# Side-chain replacements in a minibinder against a bacterial PIN-family toxin

The target is a bacterial PIN-family protein, the putative toxin component of a toxin-antitoxin system. Its binding site is largely helical, with nonpolar side chains bordered by charged residues and short stretches of strand.

Target sequence: MVVTIDTNVLFQAFYSRRGASHQIIRSVRDGTIVAAISVPVFQEYRDILTREENMSQLRLDGEQVDTIMQFLATVGKPTNITYTWRPNLRDEGDNMFIELARASGSEYLITSNVRDFILDSDLNNNDIHIVTPGAFMYEWRKRNE

Starting minibinder, 82 residues: SAMDALIEKVIKRLLKHMRTYRARADGKLGRKTLKVVKKLLAGEGSEEELLKELRRLIRKIFIRFDKILNGEDEEEKRRRRQ

In silico complex, binder last:
């Protein structure tokens, strides 16, 4: 199963080891789910993890951030984004994750801010389930019972 | 061997998508991994020895990542059992 992980979920995964976001990253590490990666999303992840305030909150040093990034680069499903079907560029921060989810064949887009990804037409998102980390883990555990 | 099975899947993906990995190869360990992948694709040297080295490098990445994920989980679990 391929999933797309919003930046806020990645941050939360290293903020607390007790949360659903952390369990999602453990599932990526174990190979039971595959995280999709594109160049823009990888750069967004690096930007967030290398901000001084974020590194302080996460208690990560530069070597640990490098390790996280190298892991994601190694295990991530590499996905090339084509620009021939870019219907909307008004919100690049949210658009990069939707574009990744569609291009990678992700079944889920996992985010703490589901409303940021709801489009005017729900029919365009029928193939992608946009869910919170908690909702994803609840459904994922049921599938593995 | 579950880690070994995952590493083999990762190797297939890396060899298929080397250009994408090159764009994201960070740090000393990433650069070493990229060099081995380049040699494998160019047919340089011993394929068997290069695959052995690639498995070793990827396993090292996984072990380092596990330390970050696990932190001091074993110490915390002991405290909670008191």
């Amino acid at each position: 199963m391929v999933v797309t992980i919003d930046t806020n979920v990645l941050f939360q995964a290293f903020y607390s080891r007790r949360g659903a976001s952390h369990q999602i990253i453990r599932s990526v590490r174990d190979g039971t789910i595959v995280a999709a990666i594109s160049v823009p999303v990888f750069q967004e992840y690096r930007d967030i993890l290398t901000r001084e305030e974020n590194m302080s909150q996460l208690r990560l040093d530069g070597e640990q951030v490098d390790t996280i990034m190298q892991f994601l680069a190694t295990v991530g499903k590499p996905t090339n984004i084509t620009y021939t079907w870019r219907p909307n560029l008004r919100d690049e921060g949210d658009n990069m994750f939707i574009e990744l989810a569609r291009a990678s064949g992700s079944e889920y887009l996992i985010t703490s801010n589901v409303r940021d990804f709801i489009l005017d037409s729900d029919l365009n998102n029928n193939d992608i389930h946009i869910v919170t980390p908690g909702a994803f883990m609840y459904e994922w555990r049921k599938r593995n019972e | 061997s579950a880690m070994d099975a995952l590493i083999e899947k990762v190797i297939k993906r890396l060899l298929k998508h080397m250009r994408t990995y090159r764009a994201r190869a960070d740090g000393k360990l990433g650069r070493k991994t990229l060099k081995v992948v380049k040699k494998l694709l160019a047919g340089e040297g011993s394929e068997e020895e290069l695959l052995k080295e690639l498995r070793r490098l990827i396993r090292k990445i996984f072990i380092r990542f596990d330390k970050i994920l696990n932190g001091e989980d074993e110490e915390e679990k002991r405290r909670r059992r008191q």

All structures and binding outcomes here were predicted by computer, and none was measured. Each mutant was made from the best design so far, called the reference, and compared with it.

## I58L

Binder Ile58, in helix 3, rested against target Thr74. With leucine there, predicted binding was about the same, and the starting design remained the reference. Leu58 only grazed Thr74, suggesting that a close fit here mattered little.

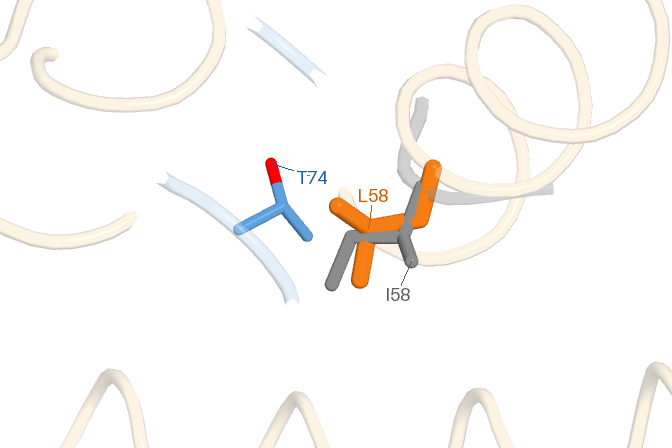
I58L beside target Thr74, with the old side chain gray, the new one orange and the target blue. These views use one predicted model apiece and draw its polar contacts as dashes; the description keeps to bonds found in a majority of the models.

## E76G

Glycine replaced Glu76, a residue in binder helix 4 with no lasting target contact. Predicted binding hardly moved. Gly76 made no steady contact either, so the position probably lay outside the working interface.

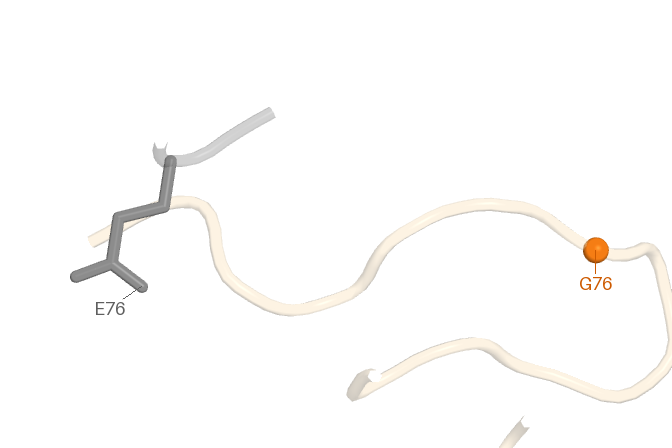
E76G, with the old binder laid onto the new pose and no target residue near enough to draw.

## F62Y

In binder helix 3, Phe62 touched target Phe71 and Val75. Its replacement by tyrosine left predicted binding essentially unchanged. Tyr62 kept those partners and also reached target Arg29, so the site appeared to accommodate a hydroxyl without rewarding it.

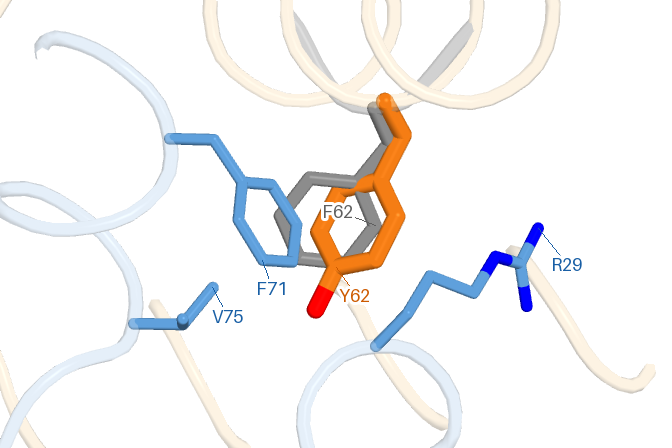
F62Y with target Arg29, Phe71 and Val75.

## N70D

Asn70 of binder helix 3 formed a hydrogen bond with target Arg26. The aspartate mutant matched the reference in predicted binding. Asp70 made a salt bridge with the same arginine, an attraction perhaps offset by the cost of taking water away from the charges.

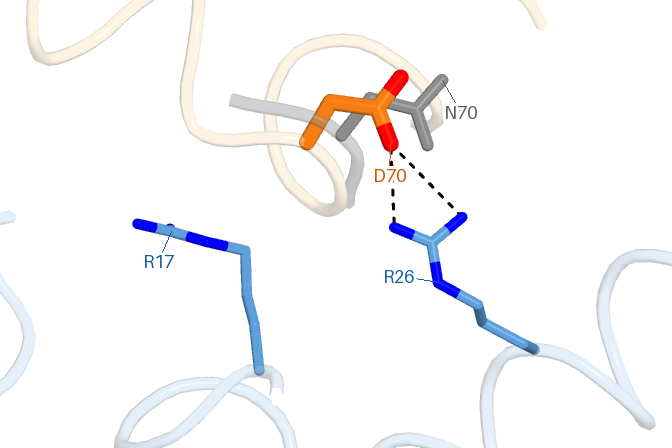
N70D with target Arg17 and Arg26.

## R22F

Arg22, in binder helix 1, had no steady partner on the target and was changed to phenylalanine. Predicted binding became far stronger, and this mutant became the reference.

Phe22 lay against target Gln70 and Ala73. The neighboring binder Tyr21 gained contacts with target Ile37 and Ser38 and a hydrogen bond to the Val39 backbone, while some other contacts lapsed, including binder Thr20 with target Pro78. A nonpolar ring probably suited this uncharged patch better than arginine, and it may have reseated helix 1 to Tyr21's advantage.

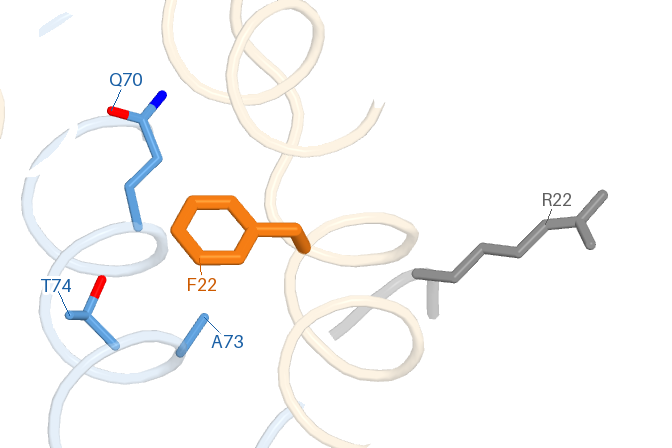
R22F with target Gln70, Ala73 and Thr74, the old binder laid onto the new pose.

## Y21H

Binder Tyr21 now touched target Ile37, Ser38, Val39, Phe42, Ala73 and Pro78, besides bonding to the Val39 backbone. Histidine in its place gave weaker predicted binding.

His21 formed a hydrogen bond to the Ile37 backbone and stayed against Ile37, Ser38 and Pro78, but lost Val39, Phe42 and Ala73. The smaller, more polar ring apparently could not span the pocket, and the substitute hydrogen bond did not make up for it.

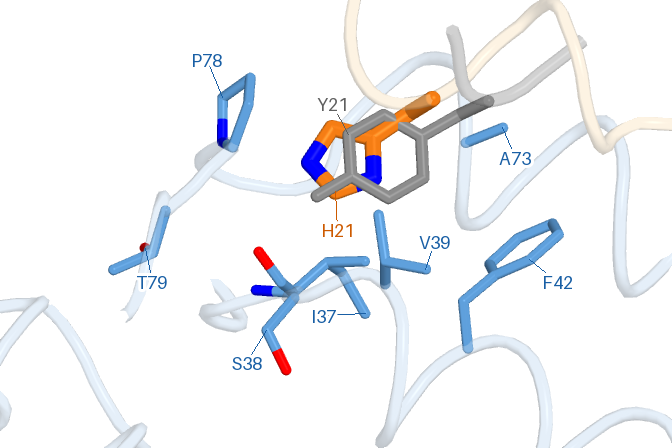
Y21H among target Ile37, Ser38, Val39, Phe42, Ala73 and Pro78.

## D26N

From a binder loop, Asp26 made a salt bridge with target Arg46 and a backbone hydrogen bond to target Gln70. Changing it to asparagine made no appreciable difference to predicted binding. The backbone bond survived and the salt bridge disappeared, which suggested that this charge pair was dispensable.

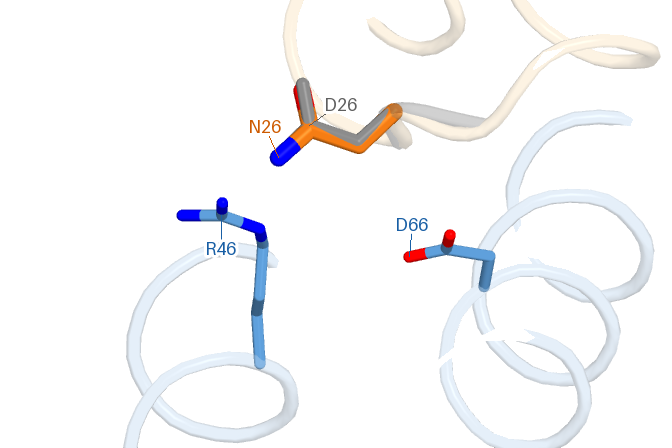
D26N with target Arg46 and Asp66.

## D66E

Binder Asp66, in helix 3, formed a salt bridge with target Arg29. Predicted binding held level when it was lengthened to glutamate. Glu66 paired with both Arg26 and Arg29 of the target, but such flexible pairs probably contributed little in competition with water.

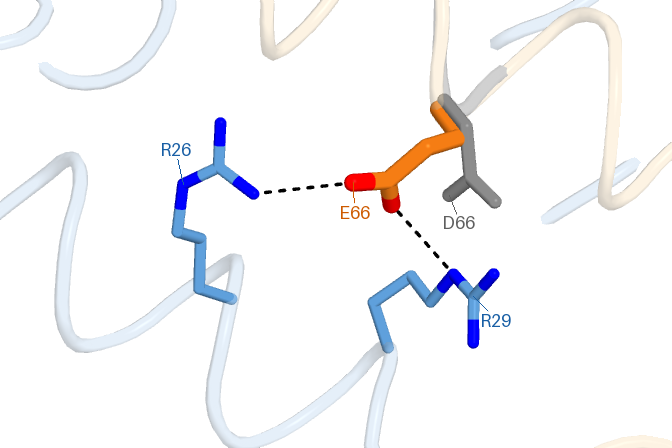
D66E with target Arg26 and Arg29.

## L29F

Leu29, in binder helix 2, only brushed target Gln70. The phenylalanine mutant showed far weaker predicted binding.

Phe29 contacted target Ala73, while binder Tyr21 lost its contacts with target Ile37, Ser38 and Phe42. The bulky ring may have crowded the area already occupied by binder Tyr21 and Phe22, gaining a local contact at the expense of a more valuable fit nearby.

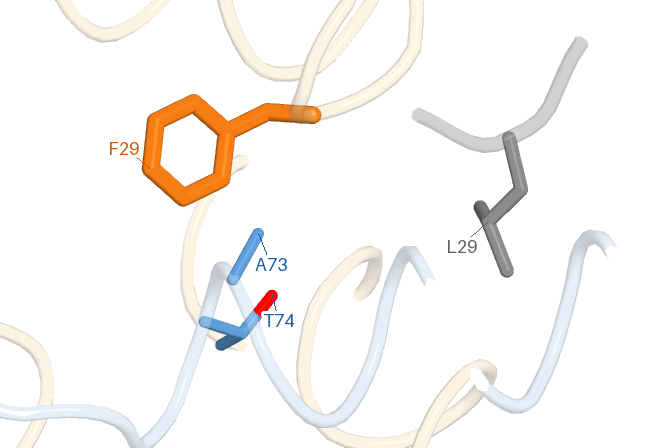
L29F with target Ala73 and Thr74, the old binder laid onto the new pose.

## F65W

Phe65 of binder helix 3 sat among target Phe14, Ile25, Arg29, Ile68 and Phe71. Tryptophan left predicted binding much as it was. Trp65 touched the same residues, so this mostly hydrophobic pocket seemed to accept a larger ring without benefiting from it.

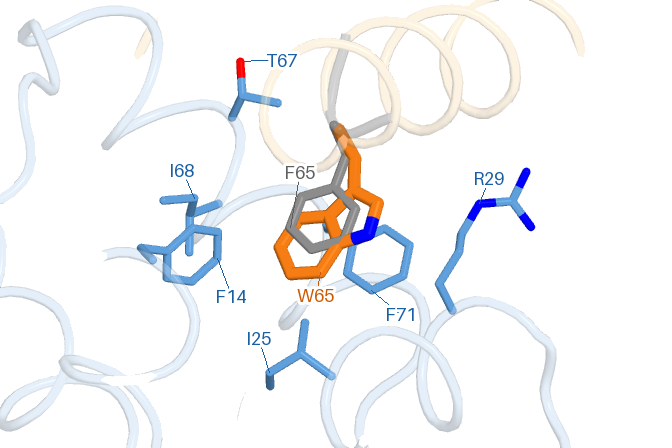
F65W among target Phe14, Ile25, Arg29, Thr67, Ile68 and Phe71.

## G30A

Alanine replaced binder Gly30, a helix 2 residue in marginal contact with target Gln70. No real change in predicted binding followed. The added methyl group settled against Gln70, but binder Ala25 lost touch with target Met69 and Gln70, possibly an even trade.

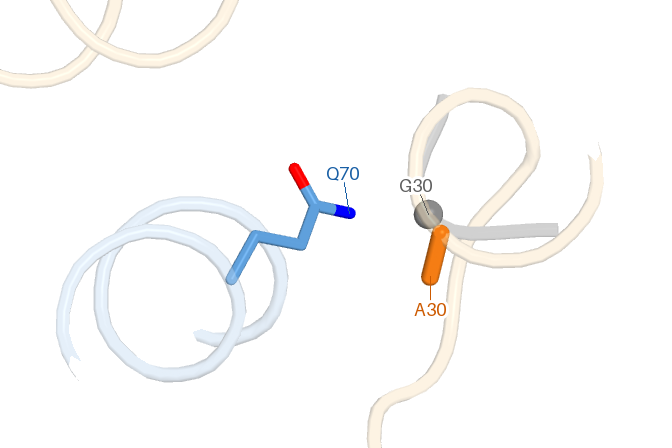
G30A beside target Gln70.

## A25H

Ala25, in the binder loop after helix 1, nestled against target Met69 and Gln70. Predicted binding was weaker with histidine at this position.

His25 kept those contacts and added target Phe42 and Arg46, while binder Asp26 lost its salt bridge to Arg46. That loss alone was an unlikely cause, because D26N had removed the same bridge without penalty. More plausibly, a bulky polar ring fitted poorly in a space suited to a methyl group.

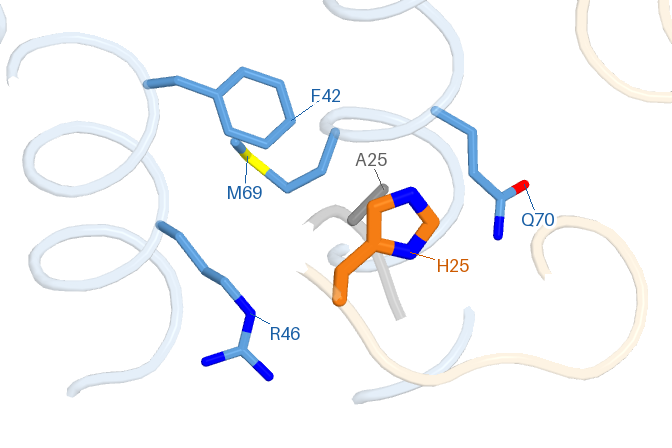
A25H with target Phe42, Arg46, Met69 and Gln70.

## I61A

Binder Ile61, in helix 3, pressed against target Gln70 and Phe71. Shortening it to alanine made predicted binding far weaker.

Ala61 scarcely reached Phe71. The effects extended to binder helix 1, where Tyr21 lost its hydrogen bond to target Val39 and its contact with target Phe42, and Phe22 parted from target Gln70. Isoleucine's bulk probably both filled the interface and helped hold those rings in position.

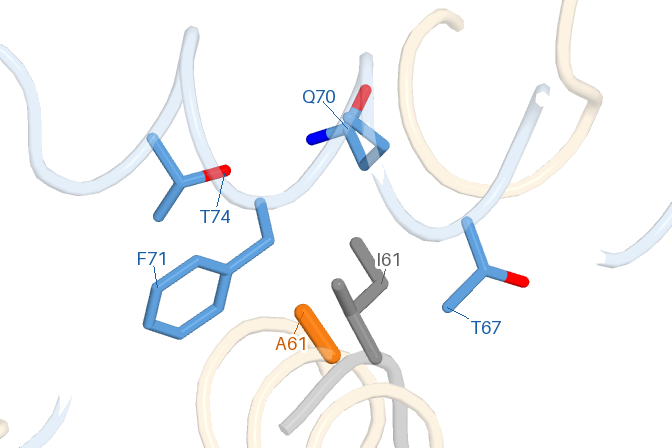
I61A with target Thr67, Gln70, Phe71 and Thr74.

## L14N

Leu14, in binder helix 1, made no persistent contact with the target. Its replacement by asparagine produced stronger predicted binding, and this mutant, carrying both R22F and L14N, became the reference.

Asn14 formed hydrogen bonds to the backbone of target Thr74 and Gly76 and leaned on Pro78, although binder Val10 lost contact with Thr74. The gain likely came from the amide satisfying backbone groups at the end of a target helix, which leucine's hydrocarbon side chain could not do.

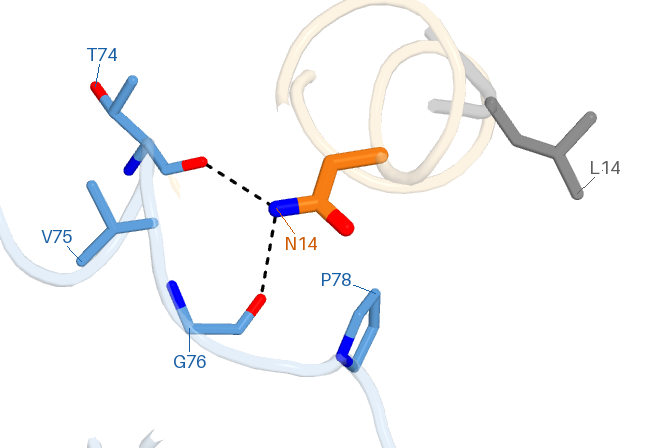
L14N with target Thr74, Val75, Gly76 and Pro78.

## H17Y

His17 of binder helix 1 lay against target Pro78. The tyrosine mutant was on a par with the new reference in predicted binding. Tyr17 kept the proline contact, suggesting that either ring covered it adequately.

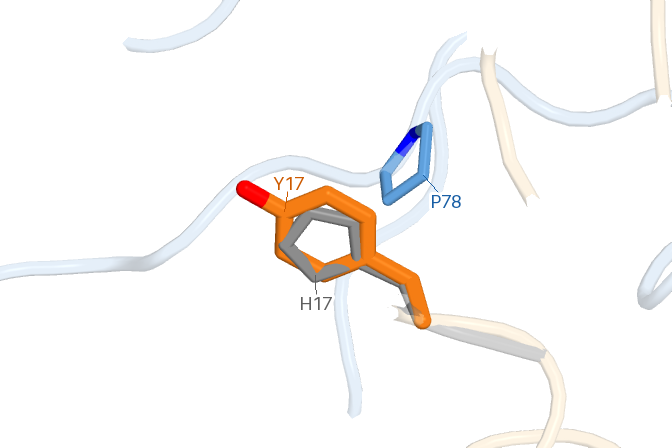
H17Y beside target Pro78.

## L6F

Near the start of binder helix 1, Leu6 touched target Gly31. Predicted binding stayed about the same with phenylalanine. Phe6 spread across target Arg29, Asp30, Gly31 and Val75, but these added contacts at the rim may have been too shallow to matter.

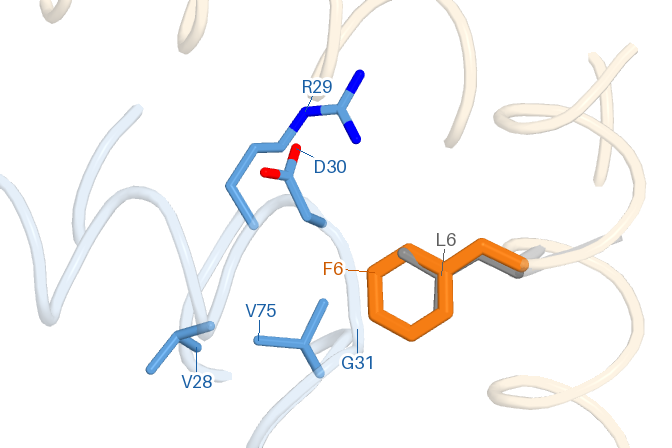
L6F with target Val28, Arg29, Asp30, Gly31 and Val75.

## F62I

In the reference, binder Phe62 reached from helix 3 to target Arg29, Phe71, Thr74 and Val75. Exchanging it for isoleucine had little effect on predicted binding. Ile62 retained only a glancing contact with Arg29. The contacts did not explain why so much could be lost, though F62Y had also pointed to a tolerant position.

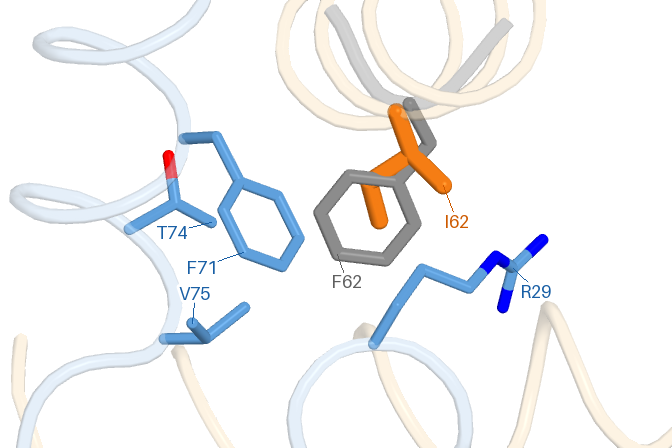
F62I with target Arg29, Phe71, Thr74 and Val75.

## R22F with L14N

The best design overall carried R22F and L14N and no other replacement. Its predicted binding was far stronger than that of the start, and its interface was modelled with confidence.

Final sequence: SAMDALIEKVIKRNLKHMRTYFARADGKLGRKTLKVVKKLLAGEGSEEELLKELRRLIRKIFIRFDKILNGEDEEEKRRRRQ

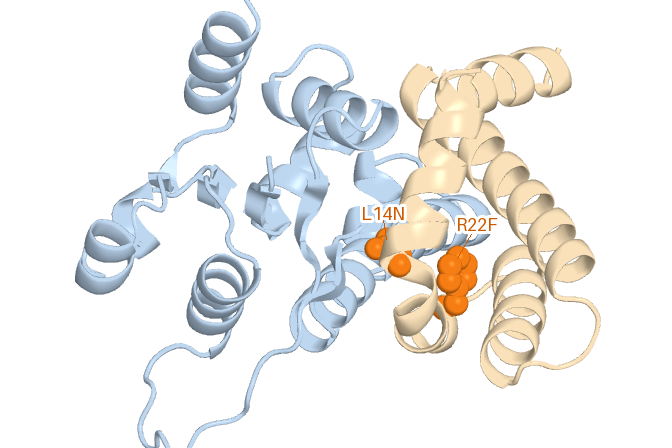
The final complex, with the target pale blue, the binder pale orange and side chains that differ from the start as orange spheres.

## What the predictions favored

The predictions favored a binder that covered the target helix around Gln70 to Thr74 from both helix 1 and helix 3. On binder helix 1, that meant a tyrosine at position 21 reaching the target's Val39 backbone, a nonpolar ring at 22, and an amide at 14 bonding to the target's Thr74 and Gly76 backbone. On helix 3, position 61 needed hydrophobic bulk such as isoleucine's, while either phenylalanine or tryptophan at 65 filled the pocket beside target Phe14.

Binder positions 6, 17, 30, 58, 62 and 76 tolerated the replacements tried, and adding or removing salt bridges at 26, 66 and 70 left predicted binding about level. The changes to avoid were smaller side chains at 21 and 61 and bulky rings at 25 and 29. The largest predicted losses both came with a disturbed binder Tyr21, so preserving its fit appeared more valuable than adding contacts nearby.